User: What chemical problem does this site on the copper chaperone PCu(A)C, from a Moraxellaceae bacterium, pose for a nanobody?

Advisor: Its strands and proline-rich loops display mostly nonpolar side chains, mixed with polar groups and exposed backbone. A binder has to cover the greasy parts without burying polar atoms unpaired. The structures and outcomes discussed here are computed, so they are plausible but have not been confirmed by measurement.

User: These are the sequences, each numbered consecutively along its chain, with no antibody numbering scheme.

Target: MTGGMMGFKRGMWMLVMLLPLSVQAAGNDVPPVQVMSAWVPEPPSVSRNAAAYVTVLGGGQNDILLGATSPVAEVVELHETSVAGGVLRMRPVATLPVSARQRIEFSPGGLHFMLINLSKPLRVGEKVPLELRFEKSGRIRTEAEVRSLPPAPAAGAEDMHHHSHH

Starting nanobody: EVQLVESGGGLVQAGGSLRLFCAASGFDVVLDFMAWLRQAPGKRREWVALITDVGMIIYADSVKDRFTISRDNAKNTVSLQMNSLKPEDTAIYFCARAKGDEVILWGQGTQVTVSS

This is the structural model for those sequences.
């Protein structure tokens, strides 16, 4: 009667199958926010800062603008400026809610980006890269055209509409 | 020495115009927020017009389309063109240097009186 000890040490090698962890891509199944009509008024040549304006069009769901960056500036901040009832209010805006299909136009008497500590002068006709970060829509890149500032508004700024025809 | 000196105030009939000037010394107006504020008798001082270090221009609603702020970087001056003046525009007008929405330097003011 021979004890069968010889077979058990033949190296029963168990291959551990590492199952790949499936990362479910959380696809955005609704239209994202759109960023359009981006522009920068040419700053004074001695300025280390610039303003930037965009139009934000909400997508298929509520979203939040969390911030922005540009390679031409150390910091990009969202600001709001108004004069109401003789009171000037200027404040940084940490985040901006964007309702579904909401249109938000940036303007000097409203919302704007401040491009703080420019790495180089900005000149008319240059394109300034701008990347906006949204909670749902993610990172949206646009280019802001540097434009000459129009002259300061004169009395009767409404006269511009006198010459508008189709 | 750092200072602001206003000029150009006076008496004008309703519907008339005035141009205010502000001469700055000791700093460059192009590098700062420059503003006009006004104070009517018995009222608090109110913001009228602002031009920022990046060239943004903001007006109070009460003066929009009638007043124009501008600056002359070569002369280191800020101007306020006031058209279609009303009795309600009667006030002492102050040139101001600001940091954000906080005034950090005042001129002495110039009187504007609009008679009916």

What does D32->Y + A98->V do to the nanobody?

Advisor: Neither D32 in CDR1 nor A98 in CDR3 keeps steady contact with the target. The variant ranks lower than the start. The new residues make no steady contact either, and binder D101 loses its hydrogen bond to the backbone of target M90. The added bulk may disturb the loops indirectly.

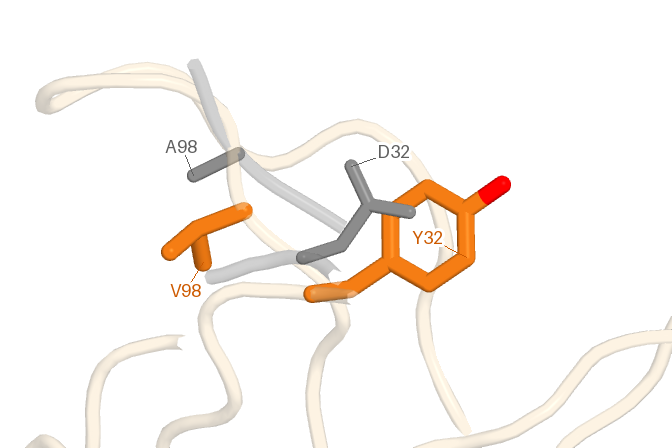
D32->Y + A98->V, with no target residue near enough to draw; close-ups show old side chains in gray, new ones in orange and target residues in blue. The close-ups each come from a single predicted structure, whose polar contacts are dashed; the description keeps to bonds found in a majority of the models.

User: And D32->N + G55->Q?

Advisor: D32 is off the interface, while G55 in CDR2 only grazes target P44 and L149. This pair is predicted to improve binding and becomes the current lead. Q55 rests against target P43, P44 and L149, and binder D53 gains a backbone hydrogen bond to target S47, though binder M56 leaves target A51. Glutamine plausibly fills space that glycine leaves empty, but N32, despite making no steady contact, may contribute too.

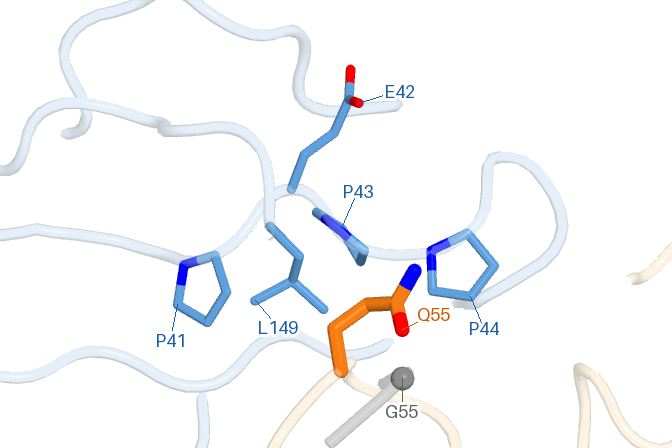
G55->Q beside target P41, E42, P43, P44 and L149.

User: What about I58->S?

Advisor: I58 in CDR2 lies against target T81, P108 and G109. The variant ranks far lower than the current lead, and its placement on the target is unreliable. Serine is probably too small and polar to cover that patch.

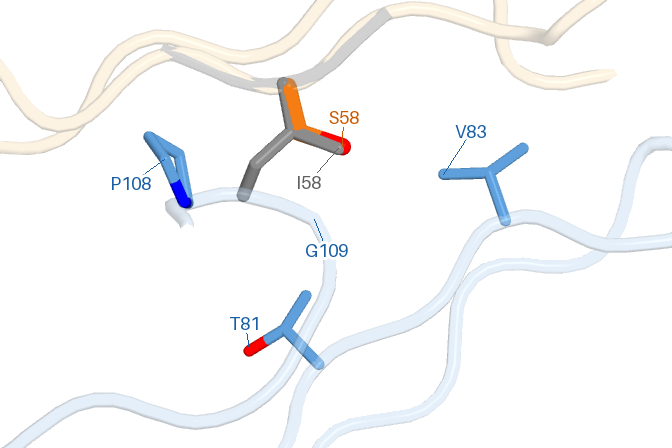
I58->S, overlaid on the earlier design's pose, near target T81, V83, P108 and G109.

User: How does M56->T + Y59->L fare?

Advisor: In CDR2, M56 contacts target P108 and H112, and Y59 brushes target V83. The pair is expected to hurt. T56 keeps P108 and hydrogen-bonds to target Y53 but gives up H112. L59 has no steady contact, and binder I58 loses target P108. The new hydrogen bond apparently cannot make up for the lost packing.

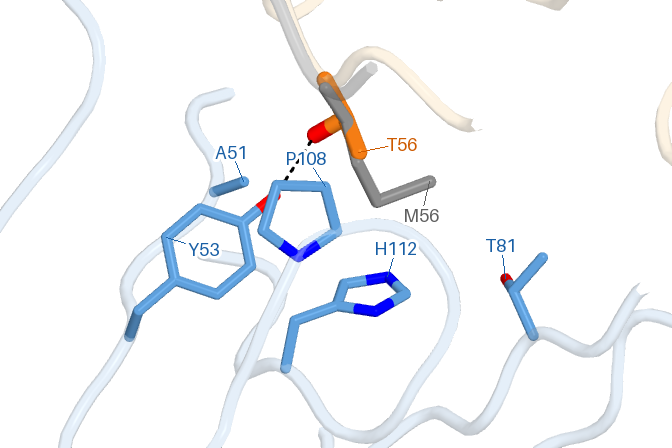
M56->T among target A51, Y53, T81, P108 and H112.

User: What happens with I58->F?

Advisor: This replaces the isoleucine on target T81, P108 and G109 with an aromatic ring. It is predicted to impair binding greatly. F58 retains T81 and G109 and reaches target V83 and L88, but loses P108. Together with the serine result, this suggests that shape matters here as well as hydrophobicity.

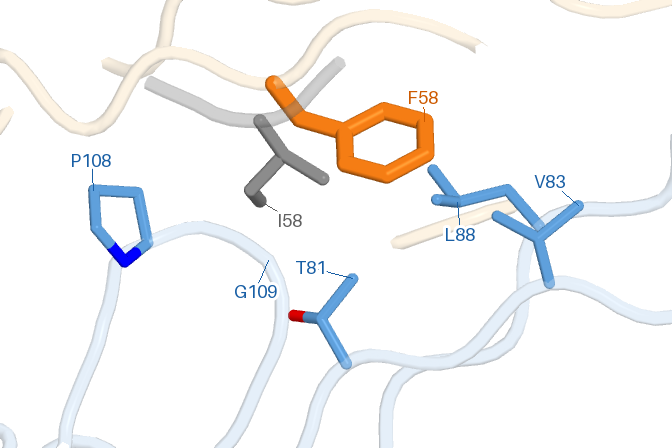
I58->F with target T81, V83, L88, P108 and G109.

User: And D53->V + Q55->I + G100->M?

Advisor: The backbone of D53 in CDR2 bonds to target S47, Q55 lies on target P43, P44 and L149, and G100 in CDR3 skims target L88 and M90. The variant ranks much lower, with no trustworthy pose. Two beta-branched residues might strain the CDR2 turn, but no single substitution can be blamed.

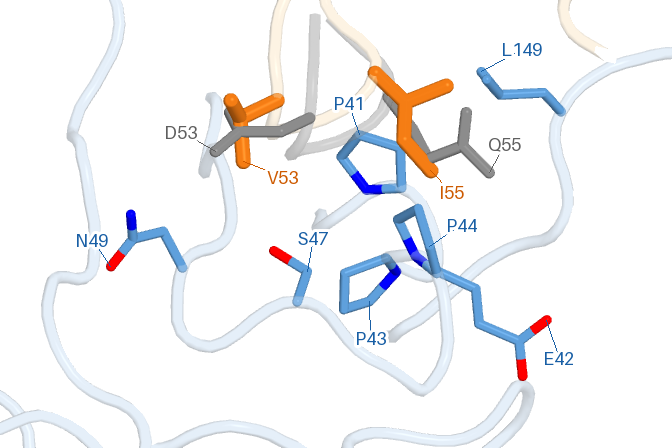
Q55->I and D53->V near target P43, P44, S47, N49 and L149.

User: What does M56->H + I58->H do?

Advisor: M56 covers target P108 and H112, next to I58 on target T81, P108 and G109. The pair is expected to hurt badly. No dependable binding arrangement emerges, perhaps because rigid, polar rings are poor stand-ins for aliphatic chains here.

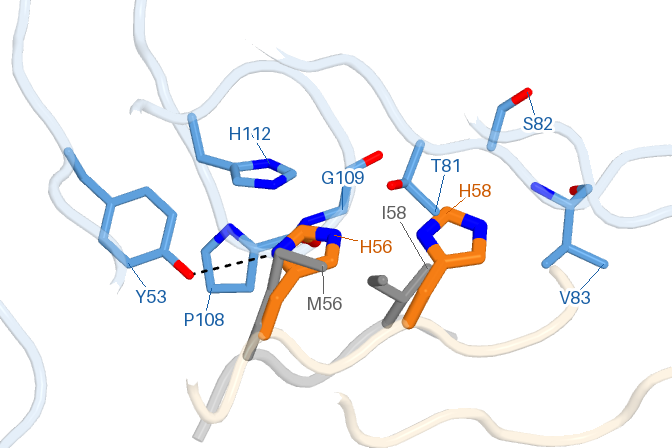
M56->H + I58->H near target Y53, T81, P108, G109 and H112.

User: How about D53->K?

Advisor: D53 supplies the backbone hydrogen bond to target S47. Reversing its charge is predicted to impair binding. K53 only grazes target P44 and S47, and the bond between binder D101 and target M90 also disappears, although binder F33 and W47 pick up target L88 and V83, respectively. Aspartate may help hold the turn in a shape that presents its backbone.

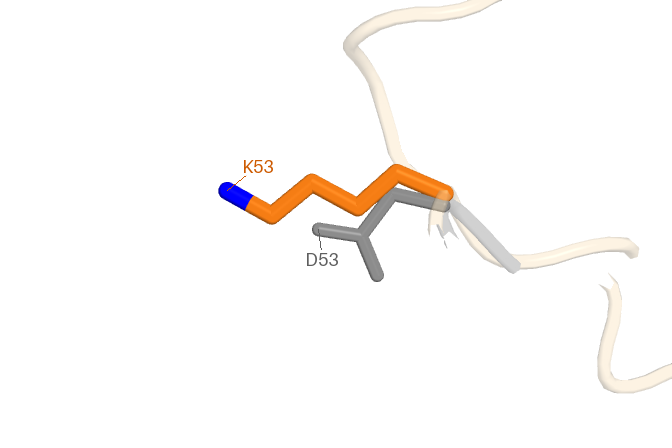
D53->K, with no target residue close enough to show.

User: And F33->Y + G100->D?

Advisor: F33 in CDR1 sits against target M90, and G100 lightly touches target L88 and M90. The variant ranks about level with the current lead, which stays. Y33 keeps the methionine contact and D100 remains peripheral, so the hydroxyl and the charge both seem tolerated.

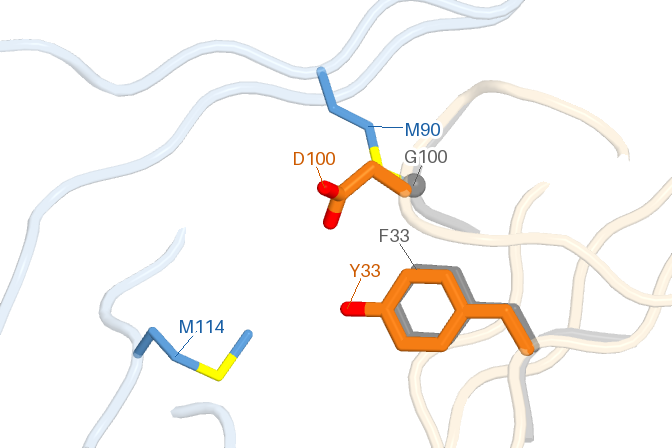
F33->Y + G100->D by target M90 and M114.

User: What comes of V54->D + Y59->W + G100->T?

Advisor: V54 in CDR2 nestles among target N49, A50, A51 and M114, while Y59 skirts target V83 and G100 skirts target L88 and M90. A large drop in binding is predicted, and the pose is too uncertain to read. Burying a carboxylate in the largely nonpolar pocket is a likely cost, though the other substitutions may share responsibility.

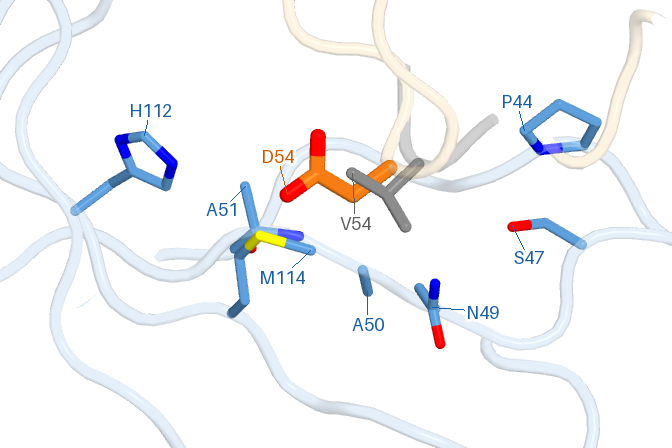
V54->D near target N49, A50, A51 and M114.

User: What about F33->D + Q55->G?

Advisor: F33 meets target M90, and Q55 meets target P43, P44 and L149. This variant ranks lower. The pose shifts, D33 has no steady contact, and G55 just brushes L149. Binder M56 regains target A51, while binder T68 loses target P153. Both substitutions remove packing surface, which probably explains the decline.

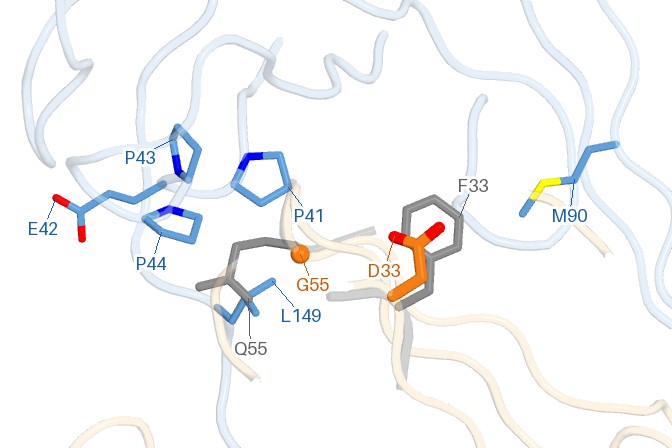
Q55->G and F33->D with target P43, P44, M90 and L149.

User: And L50->H + V54->I + I57->L?

Advisor: All are in CDR2: L50 touches target L88, V54 fills the pocket by target M114, and I57 touches target L149. The combination is expected to hurt severely. The new residues keep those partners, but the pose moves. Binder W47 loses its backbone hydrogen bond to target G86 and its contact with target V87, and binder E46 leaves G86, despite added contacts for binder W47 and M56. A polar ring beside L88 may unsettle this framework edge, though its effect is not isolated.

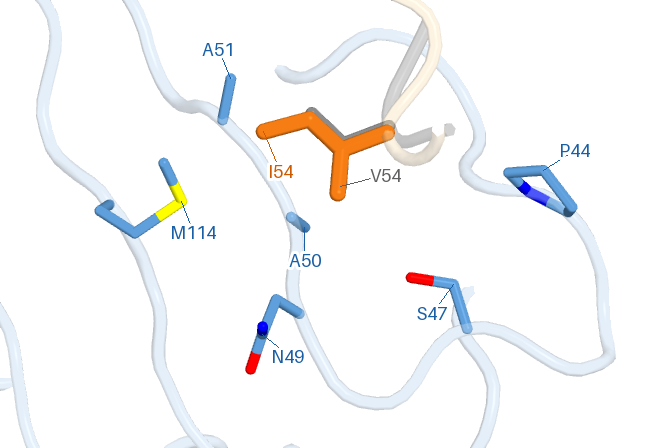
V54->I among target N49, A50, A51 and M114.

User: How does I57->E + G100->E + D101->P compare?

Advisor: I57 leans on target L149, and G100 is at the fringe of target L88 and M90. D101 in CDR3 contacts target L88 and R89 and bonds to the M90 backbone. The variant ranks lower. E100 now lies against L88 and M90, but P101 has no steady contact, E57 only skims target P108 and L149, and binder I58 loses target P108 and G109. Proline has neither a carboxylate nor a backbone NH for that bond, which may be part of the cost.

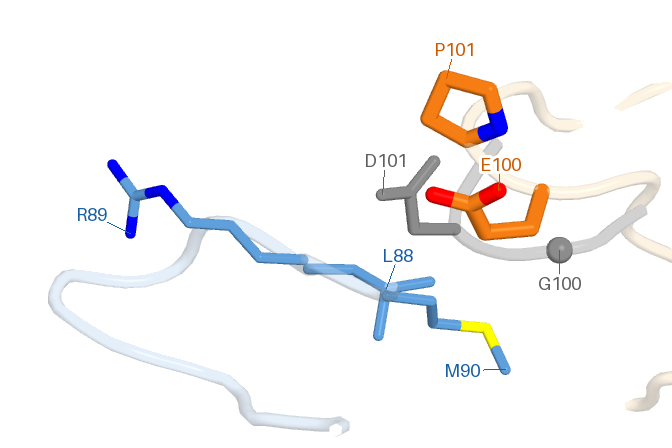
D101->P and G100->E beside target L88, R89 and M90.

User: What does V54->M do?

Advisor: V54 occupies the pocket of target N49, A50, A51 and M114. Methionine is expected to help, and this variant becomes the current lead. M54 has the same partners, while binder D53 gains a hydrogen bond to target N49 and binder Q55 loses target P44. A longer, flexible, unbranched chain probably fits the pocket more snugly.

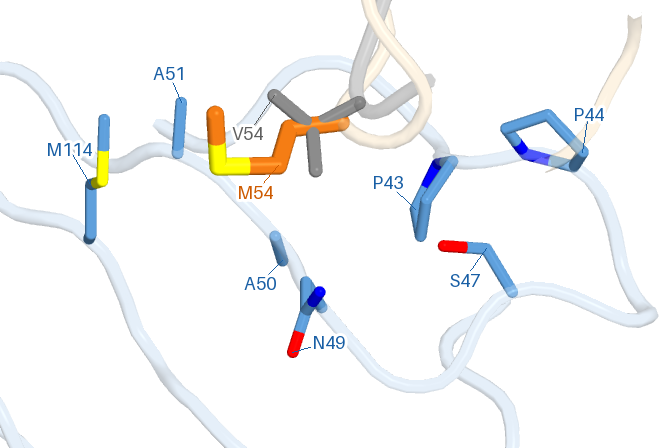
V54->M with target S47, N49, A50, A51 and M114.

User: And F33->Y + L50->V + I57->L?

Advisor: In the current lead, F33 contacts target M90, L50 grazes target L88 and M90, and I57 contacts target L149. The variant ranks higher and takes over as the current lead. Y33 keeps M90, V50 brushes L88, and L57 keeps L149. Binder V30 gains target V46, while binder D53 loses its bond to target N49 and binder I58 loses target G109. These contacts do not clearly explain the gain. Y33 and L57 also appear in variants that bring no improvement, so the credit belongs to the set.

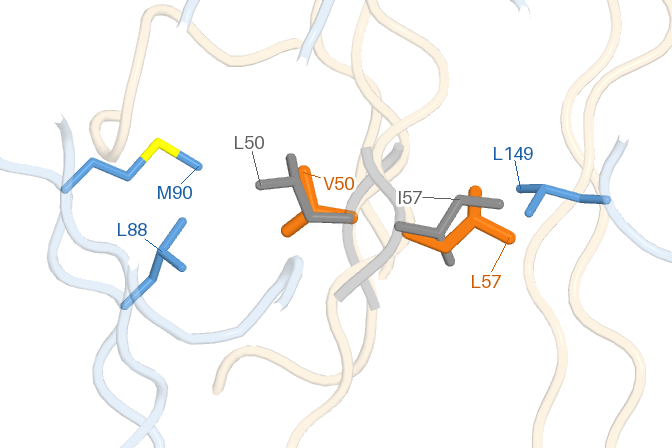
I57->L and L50->V near target L88, M90 and L149.

User: What about Q55->E + I58->L + D101->P?

Advisor: Q55 now lies on target P41 and L149, and I58 on target T81 and P108. D101 spans target L88, R89 and M90, with its bond to the M90 backbone. The combination is predicted to impair binding sharply. The pose shifts: E55 touches target P41 and P44 but not L149, L58 keeps its partners, and P101 merely brushes L88. Binder V30 and M56 lose target V46 and P108, respectively. Losing the CDR3 hydrogen bond is again a plausible cause, though not a separable one.

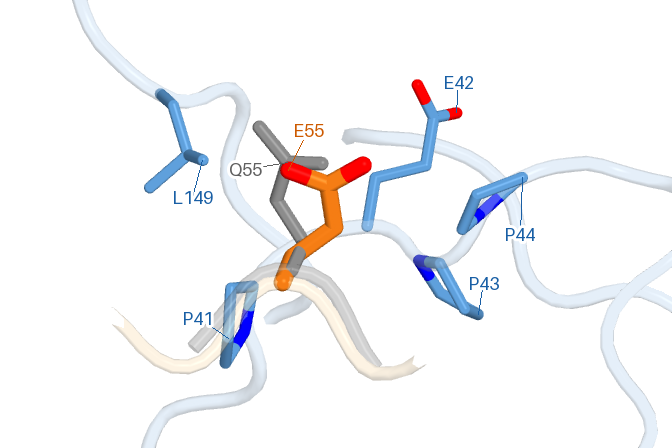
Q55->E beside target P41, E42, P43, P44 and L149.

User: Which design is best overall?

Advisor: The one carrying D32->N + F33->Y + L50->V + V54->M + G55->Q + I57->L. It ranks far higher than the start, and its interface is predicted with confidence.

Final nanobody: EVQLVESGGGLVQAGGSLRLFCAASGFDVVLNYMAWLRQAPGKRREWVAVITDMQMLIYADSVKDRFTISRDNAKNTVSLQMNSLKPEDTAIYFCARAKGDEVILWGQGTQVTVSS

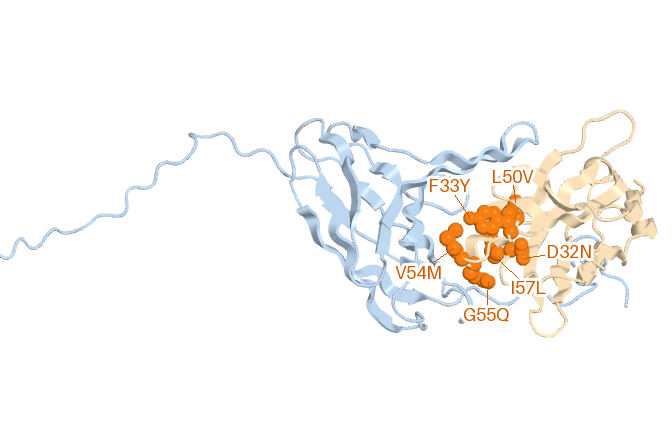
The whole final complex, with the target in pale blue, the binder in pale orange and side chains that differ from the start as orange spheres.

User: So what does this target want from a binder?

Advisor: The predictions favor a closely fitted, mostly nonpolar CDR2. That means methionine at binder 54 in the pocket by target A50, A51 and M114, methionine at 56 by target P108 and H112, and isoleucine at 58 on target T81 and P108. Glutamine at 55 and an aliphatic residue at 57 cover target L149, and aspartate at 53 supports the backbone bond to target S47.

Around that core, they favor an aromatic ring at binder 33 on target M90, a small aliphatic residue at 50 near target L88, and binder V30 and L31 on target V46. Binder W47 and D101 hold hydrogen bonds to the backbone of target G86 and M90, and are worth keeping.

They disfavor replacing binder I58 with a small polar or aromatic residue, and putting lysine at 53. With less certainty, because these come in combinations, they also disfavor histidine at 50 or 56, acidic residues at 33, 54, 55 or 57, and proline at 101.